Engineering an antibody Fv against dynein light chain Tctex-type 1

The target is dynein light chain Tctex-type 1 from Osteoglossocephalai, a small accessory subunit of the dynein motor. The site is a helical surface that mixes charged and polar side chains with small hydrophobic patches.

Target sequence: MEEFNSGDEVGFSPDDASNAVKECIEGVIGGVDYSQNKVNQWTASIVEHSLTQLVKQGKAFKYIVNCAIMQKSGAGLHTANSCYWDTTTDGSCTVRWENRTMYCVVSVFAVAL

Starting Fv: VH: QVQLQESGPGLVKPSETLSLTCTVSGFSLSDYYLHWVRQAPGKGLEWLGVIRYGIFDDYNTPFTSRLTISVDTSKNQFSLKLSSVTAADTAVYYCARSRSLEEPHWGQGTLVTVSS VL: EIVLTQSPDFQSVTPKEKVTITCRASQSVIDFLHWYQQKPDQSPKLLIKHASTLVSGIPSRFSGSGSGTDFTLTINSLEAEDAATYYCQQDIVLQWTFGQGTKLEIK

Folding the sequences together gives this model.
């Protein structure tokens, strides 16, 4: 298997992407409790800022970012992803985050251009 | 070419409702975050609120009880209504659009004076 | 709410001098901090995005630095046309906030 992006740009790094996404989640909701009035705005902010940081890491990708926030109420939150793509060039990561009052799950998909 | 232009009455009486419209061209309103910002004479910039059509809106805390932002996609417009105005609401009002990785675009602003 | 505090509020400056304006955020905004210039009767004009990226068409005498909570706008040889009010702005959340502004005047 050969990398198609060798010598042009850095390939997708799940660890670097996860760290950037974690920082975005903390920046938006790290200091707050769940709020019905604000959760839609928070979800949007996390997605937009995650996209911005991901593009700074590598511009050779199309990115898809999904963010879900769920209030802790005793119900479980389960997610799954599956991709049919080129595993040598494409990649993904999922960040699972929580505080006392809510869960946040962010999935990133990077598809090489 | 992206353009945003504010329009509305330049003078509003105290206790009445201030209504402004931002007419856009060059983009779809449903694809962007749509903002209102104002600036009182000699003062700084004050963010009023944002709408993402069909998804959510959010308002600056002092304005939550008297501010409404709405979108009319058929007219390529989004609007601001601010009820129960006083002289403190005298300002230049700007509309703006934003989205990640794109520089925001601002309208040229419209002055609204609240006076008897 | 994320509060942005600029310093100084006002500065009278001789042409060709270096000008430094600071912005401090009440919590980390990462690099989601932007700088605007506003001249009388005009809408704000974006100069620097994401703390340090110069916007296309802005003179290279403008630069920005910082991350987290402490940010700086620098004008490296002030021109007469740079007399304006400068604002920092954060958008780490969609509830934007602006610094109180720094007015620059020419001596």
């Amino acid at each position: 298997m050969e990398e198609f992006n060798s010598g042009d740009e850095v390939g997708f790094s799940p660890d670097d992407a996860s760290n950037a996404v974690k920082e975005c989640i903390e920046g938006v909701i790290g200091g707050v409790d769940y709020s019905q009035n604000k959760v839609n705005q928070w979800t949007a902010s996390i997605v937009e800022h995650s996209l911005t940081q991901l593009v700074k890491q590598g511009k050779a990708f199309k990115y898809i970012v999904n963010c879900a926030i769920m209030q802790k109420s005793g119900a479980g939150l389960h997610t799954a992803n599956s991709c049919y793509w080129d595993t040598t060039t494409d990649g993904s990561c999922t960040v699972r985050w929580e505080n006392r009052t809510m869960y946040c799950v962010v999935s990133v998909f990077a598809v090489a251009l | 070419q992206v353009q945003l232009q504010e329009s509305g009455p330049g003078l509003v009486k105290p206790s009445e409702t201030l209504s402004l419209t931002c007419t856009v061209s060059g983009f779809s309103l449903s694809d962007y975050y749509l903002h209102w910002v104002r600036q009182a004479p000699g003062k700084g910039l004050e963010w009023l609120g944002v709408i993402r059509y069909g998804i959510f809106d959010d308002y600056n805390t002092p304005f939550t009880s008297r501010l409404t932002i709405s979108v009319d996609t058929s007219k390529n417009q989004f609007s601001l209504k601010l009820s129960s105005v006083t002289a403190a609401d005298t300002a230049v009002y700007y509309c703006a659009r934003s989205r990640s990785l794109e520089e925001p675009h601002w309208g040229q602003g419209t002055l609204v004076t609240v006076s008897s | 709410e994320i509060v942005l505090t600029q310093s100084p509020d006002f500065q009278s400056v001789t042409p060709k001098e270096k000008v430094t304006i600071t912005c401090r955020a009440s919590q980390s905004v990462i690099d989601f901090l932007h700088w605007y210039q506003q001249k009388p009767d005009q809408s704000p004009k974006l100069l620097i995005k994401h703390a340090s990226t110069l916007v296309s068409g802005i003179p290279s005498r403008f630069s920005g630095s910082g991350s987290g909570t402490d940010f700086t706008l620098t004008i490296n040889s002030l021109e007469a046309e740079d007399a304006a009010t400068y604002y920092c702005q954060q958008d780490i959340v969609l509830q934007w906030t602006f610094g109180q502004g720094t007015k620059l005047e020419i001596k």

Numbering is sequential along each chain, and "heavy-chain" and "light-chain" always refer to the antibody. The site spans target Glu23 to Val28 and Lys38 to Lys56. Each mutant is compared with the template, meaning the best design so far. All structures and binding outcomes here are computed predictions, not measurements.

1. With light-chain Ile92 to Thr, predicted binding is comparable to the template's. In CDR-L3, Ile rests against target Gly27 and His49 and makes a backbone hydrogen bond to His49. Thr only grazes these residues and target Ser45, so a smaller, uncharged side chain seems tolerable despite the looser fit. Ile stays.

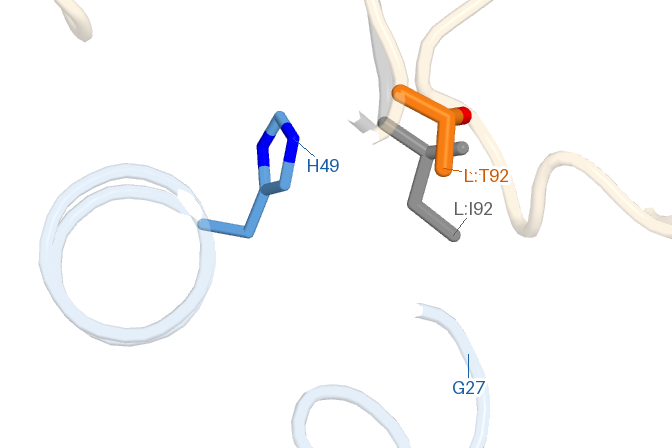
Light-chain Ile92 to Thr, with the old side chain in gray, the new one in orange, and target Gly27 and His49 in blue. Dashes in these pictures mark polar contacts in a single prediction; only those that persist from model to model count as bonds in the text.

2. When you change heavy-chain Leu101 to Phe, predicted affinity falls. This CDR-H3 Leu sits against target Thr52 and Val55, whereas Phe only brushes Thr52. The larger, rigid ring probably fits this patch poorly, and Leu stays.

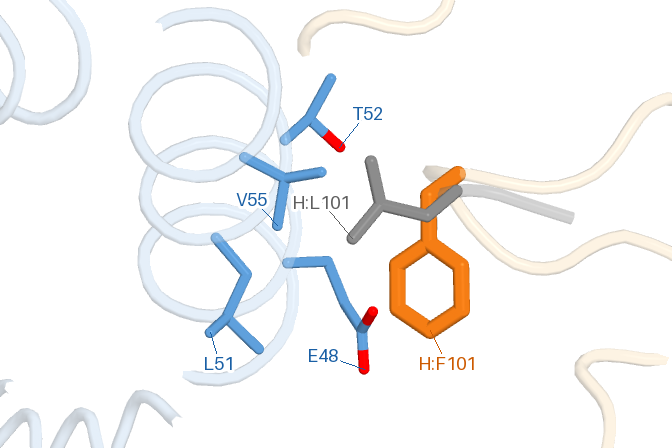
Heavy-chain Leu101 to Phe, near target Thr52 and Val55.

3. Light-chain Ile92 to Arg is a large loss for predicted binding. Where Ile lies against target Gly27 and His49, the mutant has no reliable bound structure to inspect. A long, charged side chain plausibly cannot fit so close to the helices. The template is unchanged.

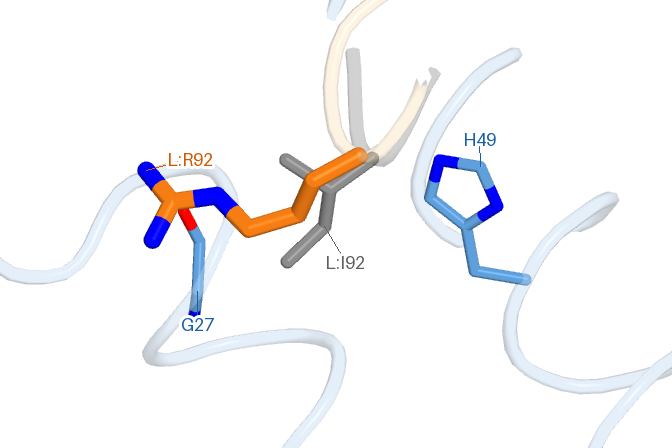
Light-chain Ile92 to Arg, with target Gly27 and His49.

4. Computationally, heavy-chain Phe56 to Asn binds less well than the template and is dropped. The CDR-H2 ring covers target Asn40, Gln41 and Ala44, which Asn hardly reaches. Heavy-chain Tyr33 also loses its hold on target Ala44 and Glu48. New contacts from heavy-chain Asp57 and Asp58 to target Gln41 apparently cannot compensate.

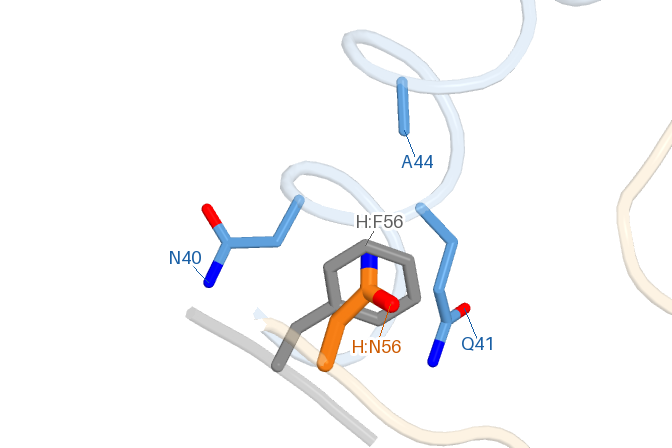
Heavy-chain Phe56 to Asn, beside target Asn40, Gln41 and Ala44.

5. When you change heavy-chain Leu101 to Asp, predicted affinity holds. Asp makes little contact with target Thr52 and Val55, and light-chain Leu94 lets go of target Gln41 and Ser45. In exchange, heavy-chain Ile55 and Asp58 gain hydrogen bonds to target Asn40 and Gln41, respectively. Leu stays, but its packing looks dispensable, which suggests that bulk is the trouble with Phe.

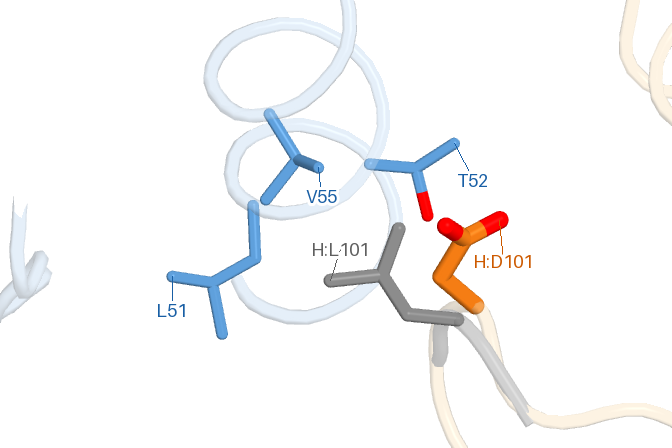
Heavy-chain Leu101 to Asp, with target Leu51, Thr52 and Val55.

6. Heavy-chain Ser100 to Gly is predicted to be binding-neutral. This CDR-H3 Ser touches target Glu48 and hydrogen bonds to it through both side chain and backbone. Gly keeps only the backbone bond, so the hydroxyl seems to add little. The template keeps Ser.

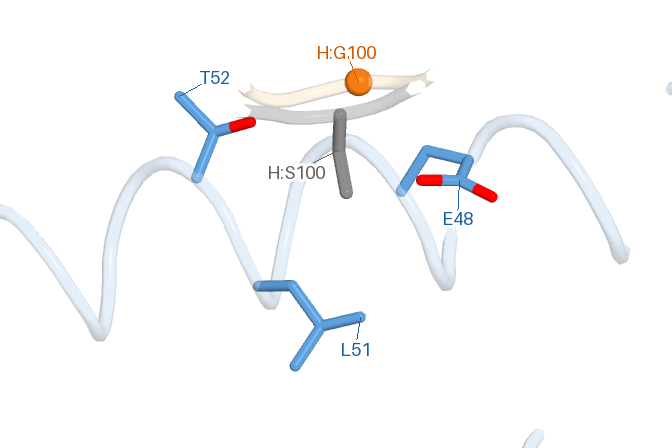
Heavy-chain Ser100 to Gly, near target Glu48.

7. The mutant carrying light-chain Phe32 to His is computed to bind more weakly than the template. In CDR-L1, Phe spans target His49, Thr52 and Gln53, while His contacts only His49, albeit with a hydrogen bond. Light-chain Asp31, His50 and Asp91 also lose contacts with target Gln53, Thr52 and His49, respectively. The broad nonpolar ring probably helps seat this whole region, and it stays.

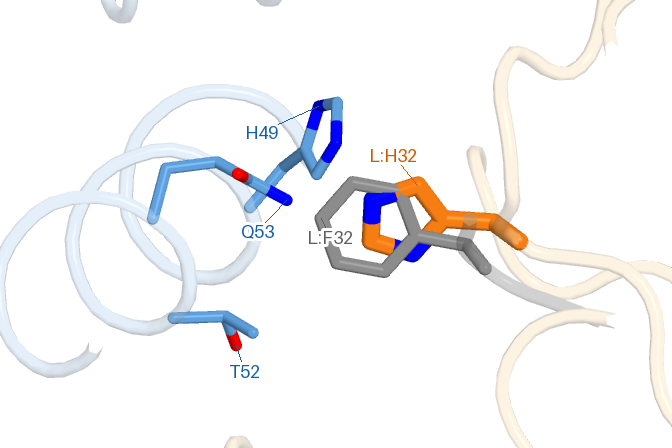
Light-chain Phe32 to His, with target His49, Thr52 and Gln53.

8. When you change light-chain Ile30 to Tyr, modelled affinity holds steady. This CDR-L1 position trades packing against target Glu23 for Gly27. The heavy chain adds contacts with target Gln41, Glu48 and Leu51, but these bring no clear benefit, so Ile remains.

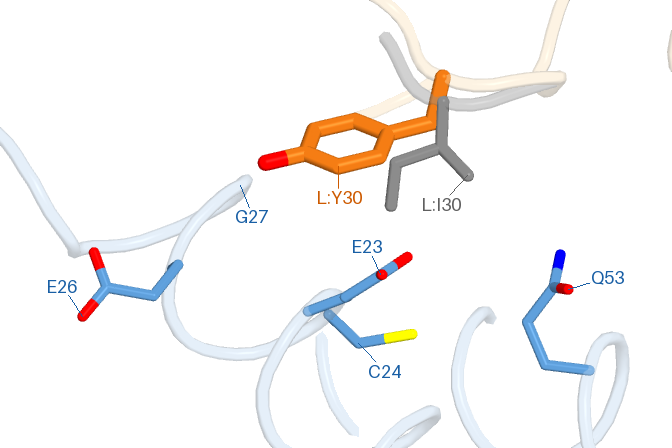
Light-chain Ile30 to Tyr, near target Glu23, Cys24 and Gly27.

9. Light-chain Val93 to Lys is a gain for predicted binding. Lys, with its long aliphatic stem, preserves the CDR-L3 contact with target Val28, and the position adds backbone hydrogen bonds to target Gln41 and Ser45. Heavy-chain Ile55 and Asp58 also bond to target Asn40 and Gln41, though some packing on target Ala44 and Gln41 disappears. The benefit may come from reseated loops more than from the charge. This mutant becomes the template.

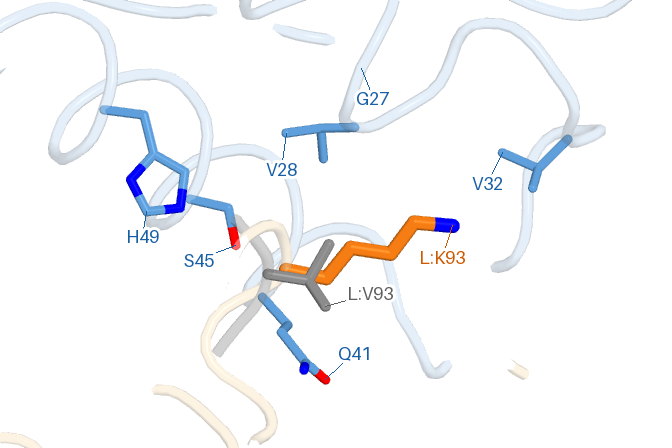
Light-chain Val93 to Lys, with target Val28, Gln41 and Ser45.

10. Computationally, heavy-chain Tyr33 to Arg binds about as well as the new template. In CDR-H1, Tyr leans on target Glu48 and hydrogen bonds to it. Arg instead forms a salt bridge there, as does heavy-chain Arg52, and also bonds to target Ser45. Lost heavy-chain contacts with target Asn40 and Leu51 may offset the charge pairing. Tyr stays.

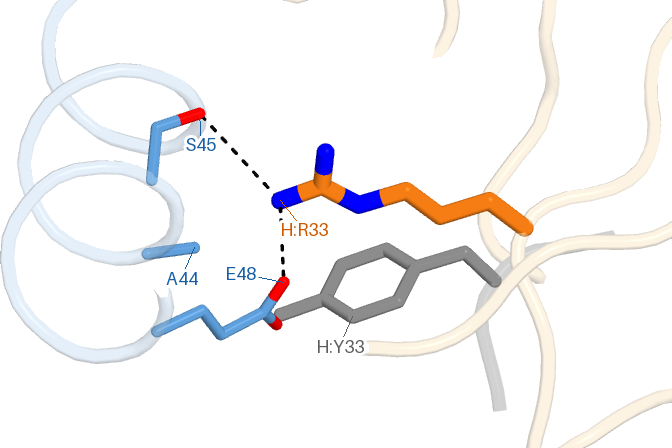
Heavy-chain Tyr33 to Arg, beside target Ser45 and Glu48.

11. When you change light-chain Ile92 to Glu, predicted affinity falls sharply. Ile contacts target Gly27 and bonds through its backbone to target His49, but the mutant cannot be placed with confidence. Since both Arg and Glu fare badly while Thr is tolerated, burying a long side chain of either charge is the likely problem. Ile is retained.

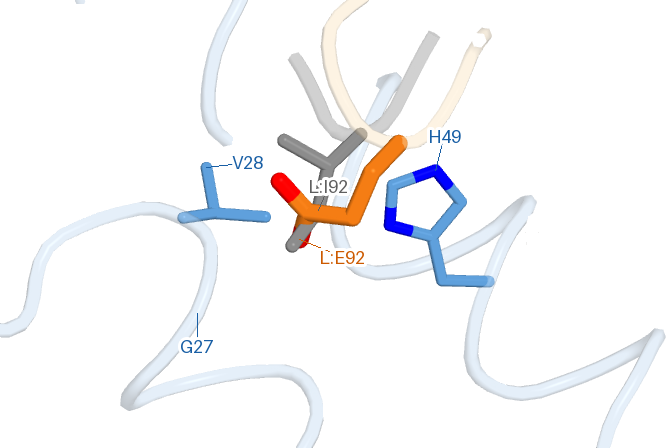
Light-chain Ile92 to Glu, with target Gly27, Val28 and His49.

12. Heavy-chain Ile55 to Lys improves predicted binding and is carried forward. The CDR-H2 backbone bond to target Asn40 goes, and Lys finds no lasting partner. Elsewhere, heavy-chain Phe56 regains target Ala44, light-chain Ile30 reaches target Cys24, and light-chain Lys93 swaps packing on target Val28 for a bond to its backbone. CDR-H3 loses a bond to target Glu48 and contact with Leu51. The effect looks indirect, and these contacts do not clearly explain it.

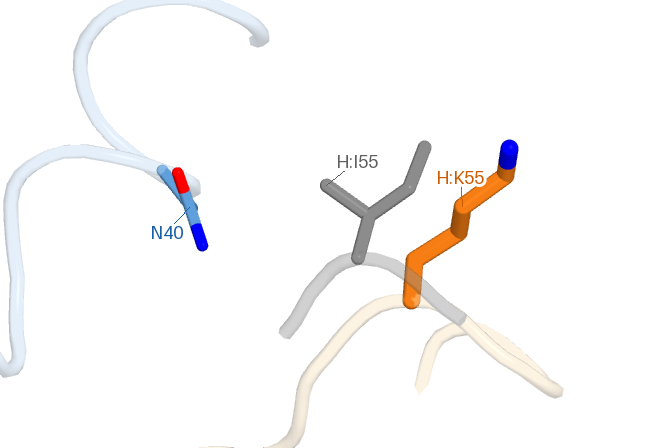
Heavy-chain Ile55 to Lys, near target Asn40.

13. With light-chain Leu94 to Ile, computed binding compares favorably with the template's, and the replacement is kept. Both isomers rest against target Gln41 from CDR-L3, so the contacts do not explain the gain. The beta branch of Ile might steady the loop.

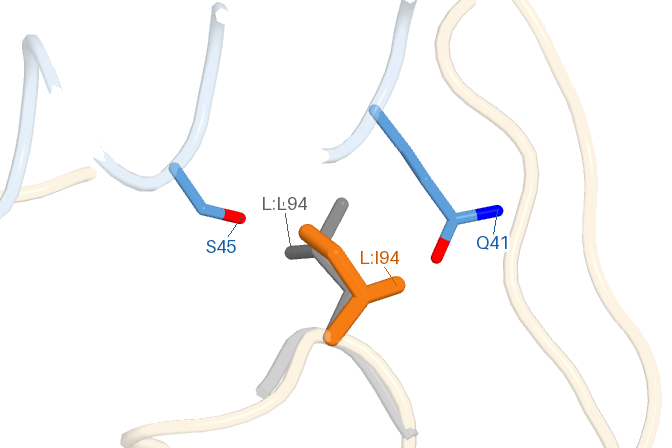
Light-chain Leu94 to Ile, with target Gln41 and Ser45.

14. When you change light-chain Asp31 to Trp, expected affinity drops steeply. This CDR-L1 Asp hydrogen bonds to target Gln53 and forms a salt bridge with target Lys56, while the mutant yields no dependable binding geometry. Losing the charge pair and adding a bulky ring could both contribute. Asp stays.

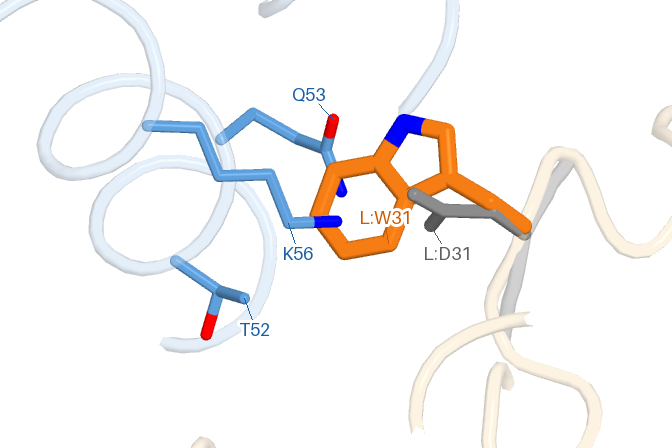
Light-chain Asp31 to Trp, laid onto the earlier design's pose beside target Thr52, Gln53 and Lys56.

15. Heavy-chain Tyr33 to Leu is a loss for predicted binding. Tyr touches and hydrogen bonds to target Glu48, whereas Leu makes no persistent contact. Given that Arg is tolerated, this position seems to need reach and a hydrogen bond donor. Tyr remains.

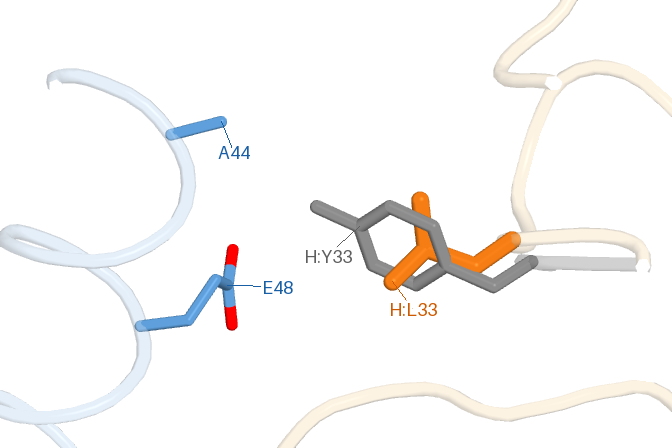
Heavy-chain Tyr33 to Leu, near target Ala44 and Glu48.

The best design combines light-chain Val93 to Lys, heavy-chain Ile55 to Lys and light-chain Leu94 to Ile. It is predicted to bind far better than the starting Fv, with a confidently modelled interface.

Final Fv: VH: QVQLQESGPGLVKPSETLSLTCTVSGFSLSDYYLHWVRQAPGKGLEWLGVIRYGKFDDYNTPFTSRLTISVDTSKNQFSLKLSSVTAADTAVYYCARSRSLEEPHWGQGTLVTVSS VL: EIVLTQSPDFQSVTPKEKVTITCRASQSVIDFLHWYQQKPDQSPKLLIKHASTLVSGIPSRFSGSGSGTDFTLTINSLEAEDAATYYCQQDIKIQWTFGQGTKLEIK

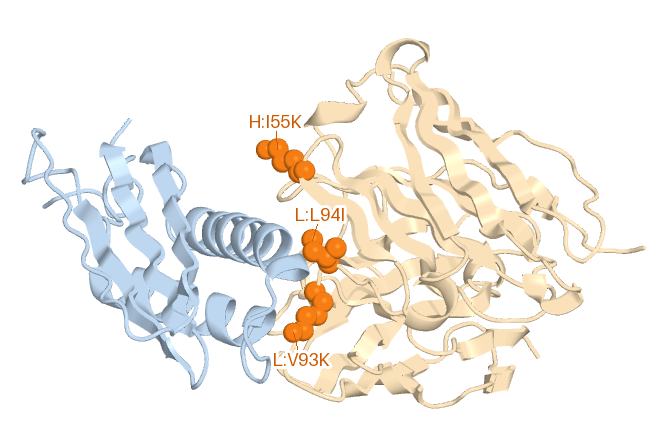
The final complex, with the target in pale blue, the binder in pale orange, and side chains that differ from the start as orange spheres.

For this target, the predictions favor two aromatic anchors: heavy-chain Phe56 over target Asn40, Gln41 and Ala44, and light-chain Phe32 over target His49, Thr52 and Gln53. They also favor partners for the target's charges, with light-chain Asp31 facing Lys56 and a long donor, Tyr or Arg, at heavy-chain position 33 facing Glu48. Heavy-chain Asp58 pairs with target Lys38, though no mutant tests it.

In CDR-L3, the preferred pattern is a compact, uncharged residue at light-chain position 92, followed by Lys93 and Ile94. Lys is also favored at heavy-chain position 55, while heavy-chain positions 100 and 101 and light-chain position 30 allow some variation. The predictions argue against small polar replacements for either anchor, Arg or Glu at light-chain 92, Trp at light-chain 31, Leu at heavy-chain 33 and Phe at heavy-chain 101.